# Mutating a nanobody against a Helicobacter RusA nuclease

The target was a RusA family crossover junction endodeoxyribonuclease from Helicobacter sp., possibly a single domain of the protein.

Target sequence: MQKATLKQDIKPTKKPIALSVHWIKKDRRKRDIDNILKPILDALNGIAYYDDSQVTELFVKRQQGAQECLEITIKQL

Starting nanobody (VHH): QVQLVESGGGSVQAGGSLRLSCAASGNILNYILMGWFRQGPGKEREGVASIITRNGKTYYTDSVKGRFTISQDNAKNTIYLQMNSLKPEDTAMYFCAGLRIIGSSEYEQVPRLYWGRGTQVTVSS

Co-folded model of the target and the binder:
Amino acid sequence: MQKATLKQDIKPTKKPIALSVHWIKKDRRKRDIDNILKPILDALNGIAYYDDSQVTELFVKRQQGAQECLEITIKQL
Amino acid sequence: QVQLVESGGGSVQAGGSLRLSCAASGNILNYILMGWFRQGPGKEREGVASIITRNGKTYYTDSVKGRFTISQDNAKNTIYLQMNSLKPEDTAMYFCAGLRIIGSSEYEQVPRLYWGRGTQVTVSS
Repeated sequence: MQKATLKQDIKPTKKPIALSVHWIKKDRRKRDIDNILKPILDALNGIAYYDDSQVTELFVKRQQGAQECLEITIKQL
Repeated sequence: QVQLVESGGGSVQAGGSLRLSCAASGNILNYILMGWFRQGPGKEREGVASIITRNGKTYYTDSVKGRFTISQDNAKNTIYLQMNSLKPEDTAMYFCAGLRIIGSSEYEQVPRLYWGRGTQVTVSS
């Protein structure tokens, strides 16, 4: 697992972005995702991309599991 | 080492108030998004409130709108959750979470979510 130094002035890209949000829950429910996804998209504006229209691939996975956690990945396409 | 440390939990009667604090071990502005999750007895962990640290925009789950307020104090590298008009259903372990972007270039940006250990809030009727 590679460790990288946090950069405060990370420049956003104009290229398309794939965003994955993986929410592992004990029960499969659809309604919680709006409460999580919108803040994430808004926080990435100006950091990972300039406009959320650049998010051309969005993967949201809700999975039943023993340990609840939230995983987020960003990939430039 | 990155640490988020919650405090301010406790027991209170319904209608009461509590303020939770989450102190970051480093500069709070290194987190692009910070917030609170909670997990009640027999329930799944849910988002409660969040704040975008660079512009102060806030978000709330419907069940707490008008009762809870998230805020930040950059000088203290801390976010707060002011909880008013508490109800028994607000009883939960409350977790602070913070999202950082860690990357070596503009092409490799890795979001990393950090969690605190939680603070218990108990609301009795």

Numbering is sequential along each chain, with no antibody scheme. The target site included a helix spanning N35 to L44, a strand from C69 to Q76, and nearby loops. All structures and binding effects here came from computer predictions, and none was measured.

Each trial mutated the best design so far, called the template. The starting nanobody could not be placed reliably on the target, so its contacts were unknown.

## Trial 1: S104L/Y107L

Leucines replaced a small serine and an aromatic tyrosine in the binder's CDR3. The pair was predicted to be affinity-neutral. The binder's placement stayed uncertain, and the template was kept.

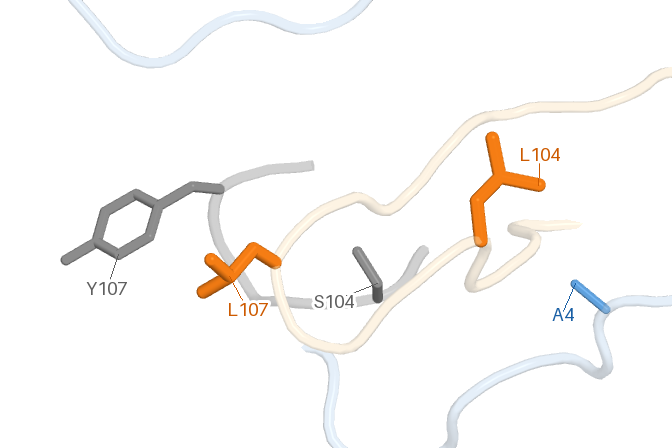
S104L/Y107L near target A4, with the old binder overlaid on the new pose, old side chains gray, new ones orange and target residues blue. In every panel, a dashed line is a polar contact in that particular model; only those that persist from model to model count as bonds in the text.

## Trial 2: N30L/L33K

In CDR1, polar N30 became hydrophobic and hydrophobic L33 became positively charged. Predicted binding after N30L/L33K was reduced. No dependable contacts emerged to explain why, and both mutations were dropped.

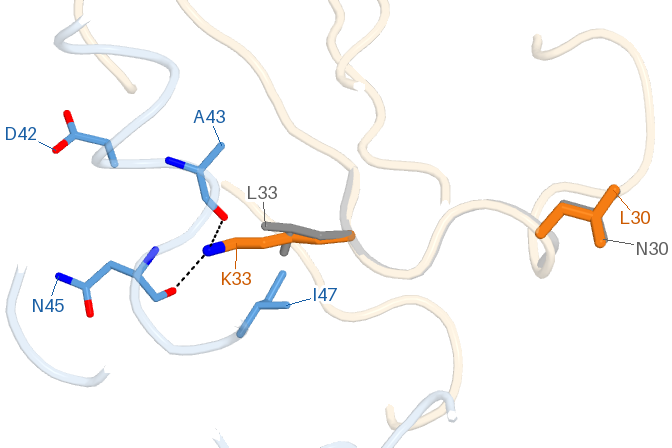
N30L/L33K in overlay, with target D42, A43, N45 and I47.

## Trial 3: N27H

The amide of N27 in CDR1 gave way to a histidine ring. Carrying N27H, the binder was expected to attach about as firmly as before. H27 found no consistent partner on the target, which may explain the indifference. The template stayed.

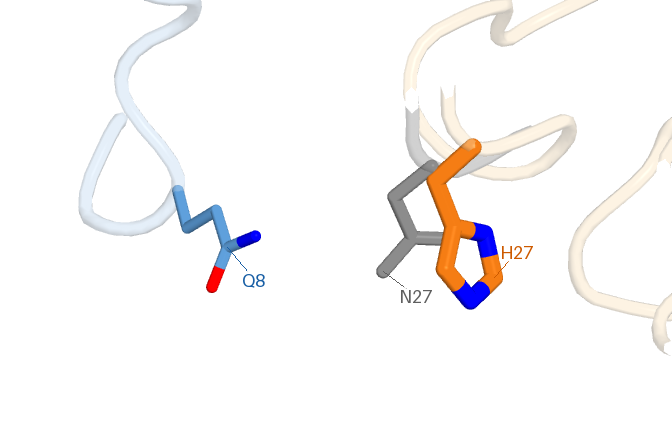
N27H with target Q8.

## Trial 4: L33F/R54T

L33 in CDR1 became aromatic, while R54 in CDR2 lost its length and charge. Following L33F/R54T, the binder was predicted to bind more weakly. Its position remained unresolved, and neither mutation was kept.

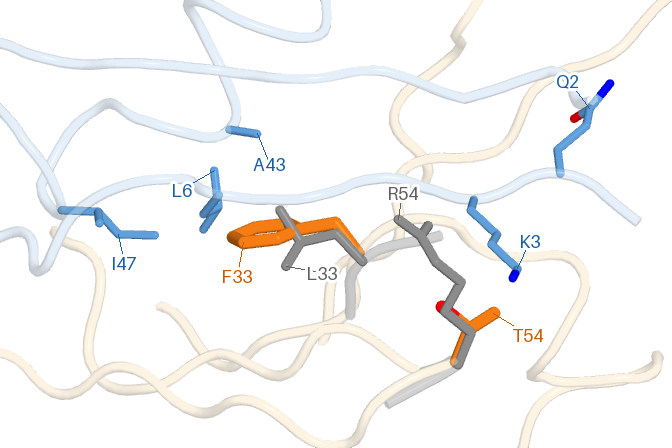
L33F/R54T in overlay, with target Q2, K3, L6, A43 and I47.

## Trial 5: N27A/Y59W

This trial trimmed N27 in CDR1 and enlarged the ring of Y59 in CDR2. The computed verdict was affinity-reducing. The pair was discarded, with no trustworthy structure to suggest a cause.

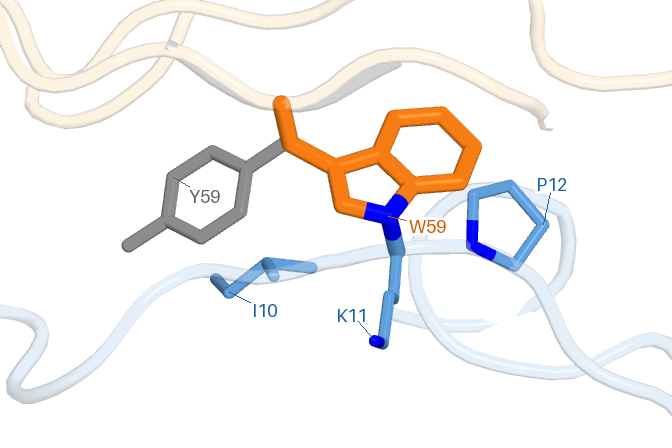
Y59W in overlay, with target I10, K11 and P12.

## Trial 6: S50V/I52K

In CDR2, S50 became a branched valine and nonpolar I52 a charged lysine. Modelled binding after S50V/I52K fell. Again the contacts were too uncertain to interpret, and the template stood.

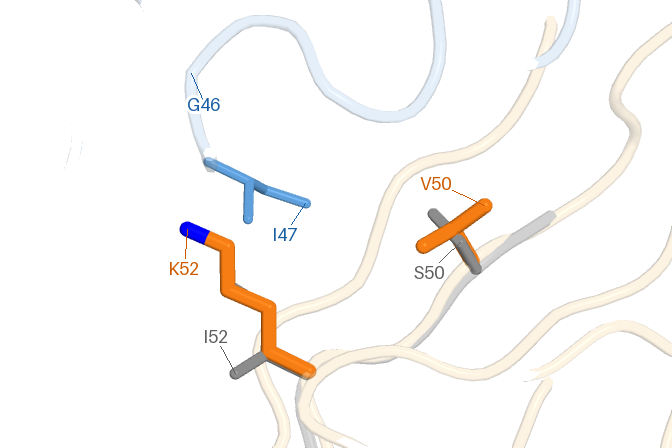
S50V/I52K in overlay, with target G46 and I47.

## Trial 7: N30F/I52R

Binder I52 became arginine, alongside a phenylalanine at N30. With these mutations, the binder was expected to attach less firmly, so they were set aside. Position 52 may dislike positive charge, but neither lysine nor arginine was tested alone.

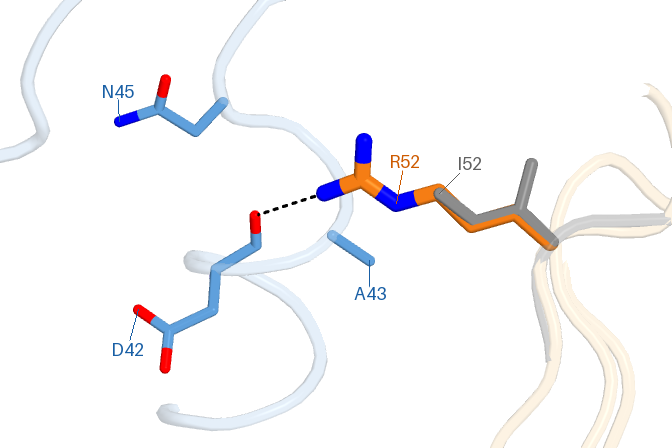
I52R in overlay, with target D42, A43 and N45.

## Trial 8: R54I

A single mutation swapped the binder's charged R54 for isoleucine. Following R54I, predicted binding was weaker, and arginine stayed. Together with trial 4, this suggested that its reach or polar tip was useful, though no reliable pose showed how.

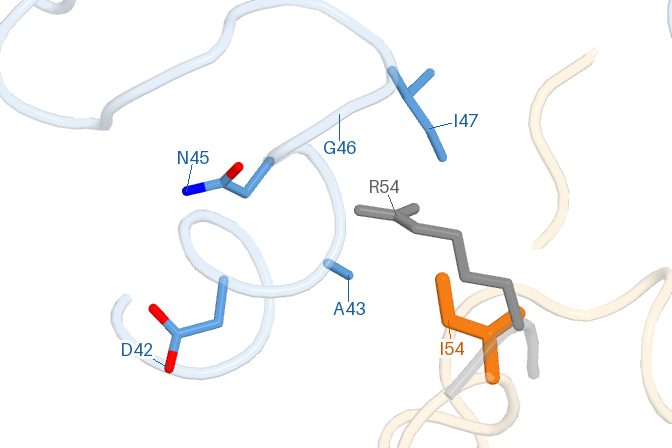
R54I with target D42, A43, N45, G46 and I47.

## Trial 9: S105Q/Q109M

In CDR3, S105 grew into glutamine and polar Q109 became methionine. The pair was predicted to be affinity-enhancing and became the template.

The binder now had a credible pose. Its M109 nestled against target I10, I47, A48 and I74, while its Q105 made no lasting contact. A flexible, nonpolar side chain suits such a hydrophobic cluster, although the two mutations were never separated.

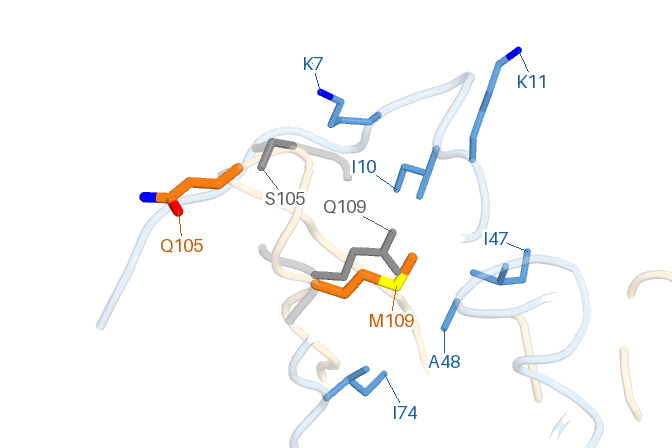
S105Q/Q109M with target K7, I10, K11, I47, A48 and I74.

## Trial 10: L33M/R112I

Binder L33, which rested on target P39 and I40, became methionine. R112 in CDR3, which had no regular partner, became isoleucine. Computed binding after L33M/R112I dropped sharply, and the pair was rejected.

The binder lost its defined pose. Disturbed packing on the helix or the missing charge could have been responsible.

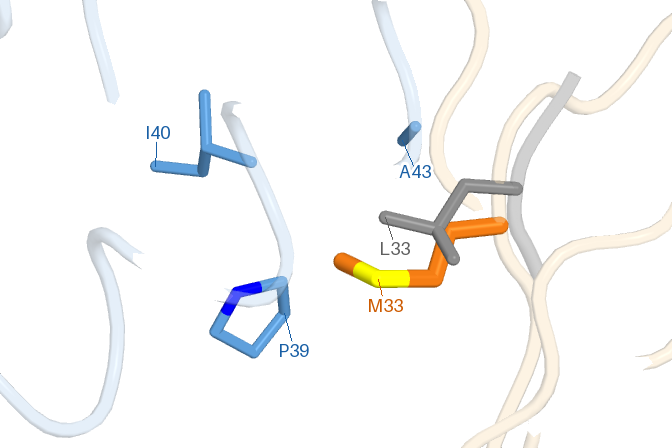
L33M with target P39, I40 and A43.

## Trial 11: P111A

P111 in CDR3, lying against target strand residues I72, T73 and I74, became alanine. Carrying P111A, the binder was expected to attach far more firmly, and it became the template.

A111 formed a backbone-to-backbone hydrogen bond with target I72. Proline lacks an amide hydrogen and restricts the backbone, so removing it probably let CDR3 pair with the strand. The pose also shifted: binder I32 reached target L44, binder E44 traded target K25 for R29 and R31, and binder F37 left target W23.

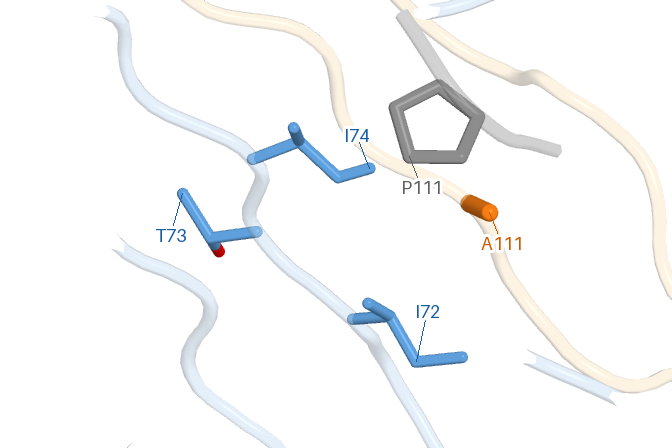
P111A with target I72, T73 and I74.

## Trial 12: A111P/L113G

Proline returned at binder position 111, and L113 became glycine. The old residues had hydrogen-bonded to the backbone of target I72 and L70, respectively, with L113 also packing against L70. Following A111P/L113G, the binder was predicted to bind much more weakly.

Neither new residue held onto the target, and contacts with target I10, E71 and T73 vanished too. A proline and a floppy glycine likely undid the strand pairing. The template was retained.

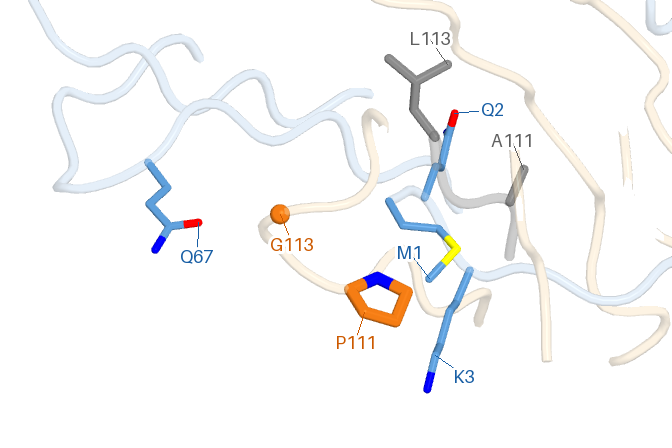
A111P/L113G in overlay, with target M1, Q2, K3 and Q67.

## Trial 13: I32P

I32 in CDR1, which touched target A43, L44 and I47, became proline. The computed effect was affinity-neutral, and the mutation was not adopted.

P32 kept only target I47. Binder R54 lost its hydrogen bond to target N45, and binder L99 left target I40 and I72. The contacts did not explain why these losses cost so little.

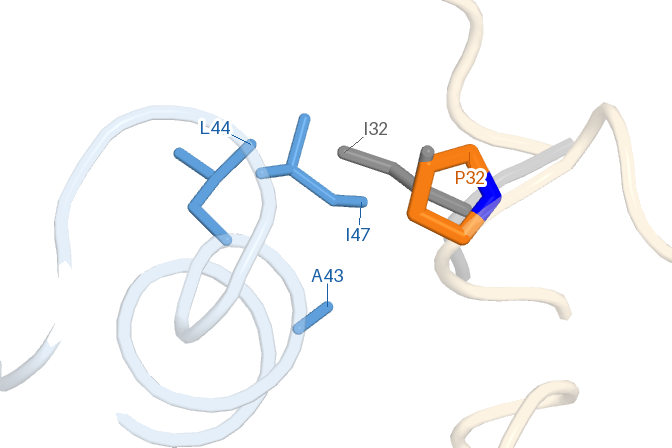
I32P with target A43, L44 and I47.

## Trial 14: L33S/A111Y

Binder L33, seated on target P39 and I40, shrank to serine. Binder A111, bonded to target I72, grew to tyrosine. Predicted binding after L33S/A111Y was reduced, leaving the template unchanged.

In a shifted pose, Y111 kept the backbone bond and packed against target L44, I72 and I74. However, S33 only grazed target A43, and binder I32 lost target A43 and L44. A looser grip on the helix may have outweighed the added packing, and either mutation could have caused it.

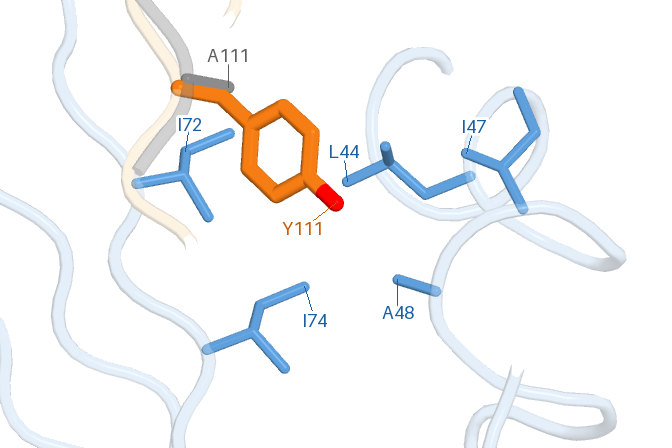
A111Y with target L44, I47, A48, I72 and I74.

## Trial 15: I101Y/R112Y

Two CDR3 residues became tyrosine: I101, which brushed target Q8, I10 and L44, and R112, which by now formed a salt bridge with target E71. Carrying both, the binder was expected to attach far less firmly, and neither was kept.

Y101 only skimmed the target. Y112 touched target C69 and hydrogen-bonded to E71, but could not pair charges with it. Binder R45 gained a salt bridge to target E68, while packing on target I10, A43 and L44 was lost. Those losses and the broken E71 bridge plausibly contributed.

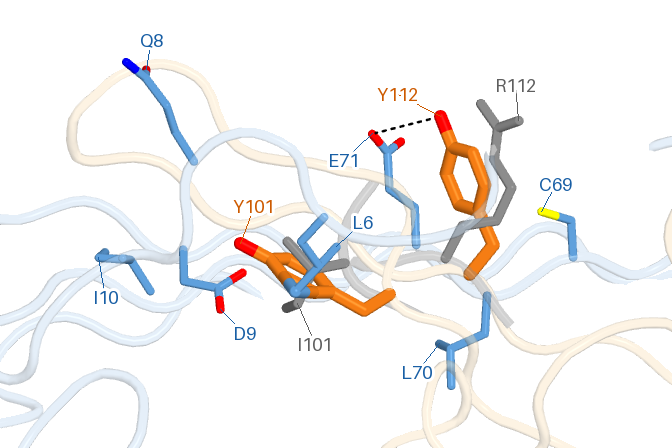
I101Y/R112Y with target L6, Q8, D9, I10, C69, L70 and E71.

## Trial 16: L29Y/E108Y

Tyrosines replaced L29 in CDR1, which had no stable contact, and E108 in CDR3, which lay against target T73 and K75. Following L29Y/E108Y, the binder was predicted to bind more strongly and became the template.

Y29 reached target A4, while Y108 kept only target T73. Binder G47 gained a backbone hydrogen bond to target N35, and binder E44 left target R31 and sat near the like-charged D32. The new packing and hydrogen bond may have helped, but neither tyrosine was tested alone.

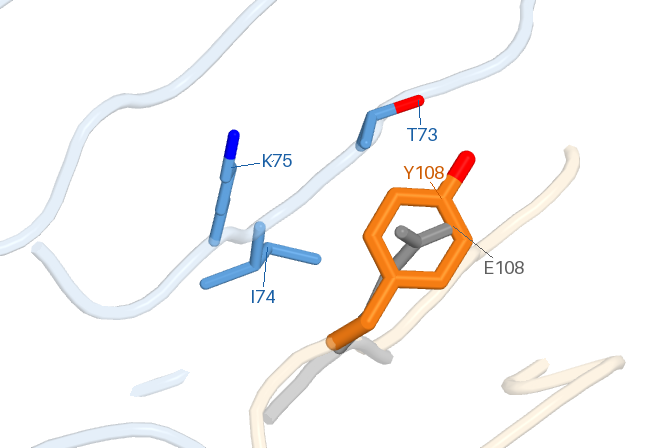
E108Y with target T73, I74 and K75.

## Trial 17: S104I

S104 in CDR3, touching target I10, became isoleucine. The mutation was predicted to be affinity-neutral and was left out. I104 met the same single partner, so its extra bulk apparently added little.

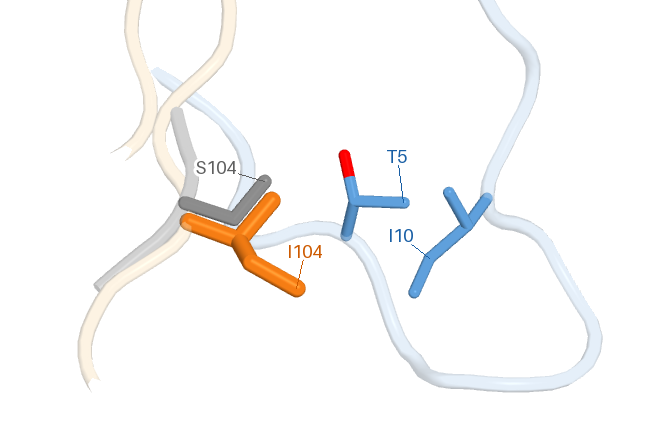
S104I with target T5 and I10.

## The final design

The best design came from trial 16 and carried L29Y/S105Q/E108Y/Q109M/P111A. Its predicted binding was far better than the starting nanobody's, with a confidently modelled interface.

Final sequence: QVQLVESGGGSVQAGGSLRLSCAASGNIYNYILMGWFRQGPGKEREGVASIITRNGKTYYTDSVKGRFTISQDNAKNTIYLQMNSLKPEDTAMYFCAGLRIIGSQEYYMVARLYWGRGTQVTVSS

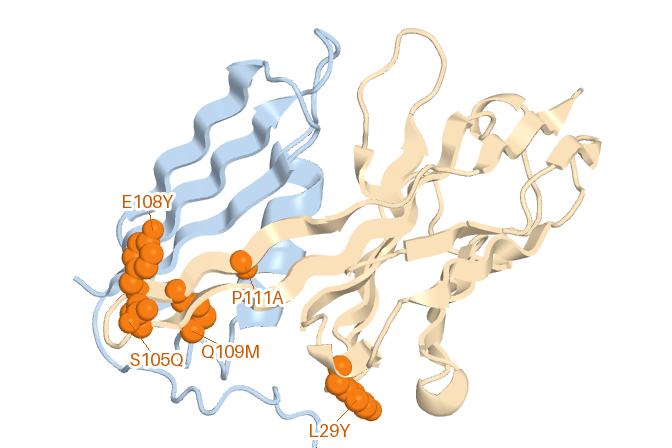
The final complex, with the target pale blue, the binder pale orange and side chains that differ from the start as orange spheres.

## What this target wants from a binder

The predictions favored a CDR3 that paired with the target strand, with binder positions 107, 109, 111 and 113 bonding backbone to backbone with target Q76, I74, I72 and L70. The preferred design had a flexible, nonpolar methionine at 109 for the hydrophobic cluster, a small alanine at 111, and a positive arginine at 112 facing target E71.

Along the helix, they favored leucine at binder position 33 against target P39 and I40. In CDR2, nonpolar I52 lay on target D42 and A43, positive K57 and the tyrosine Y59 engaged target D42, and the long R54 reached the backbone of target N45.

The clearest things to avoid were proline at binder position 111 and isoleucine in place of R54. Replacing binder L33, I52, Y59, R112 or L113 also accompanied weaker predicted binding, though always alongside a second mutation.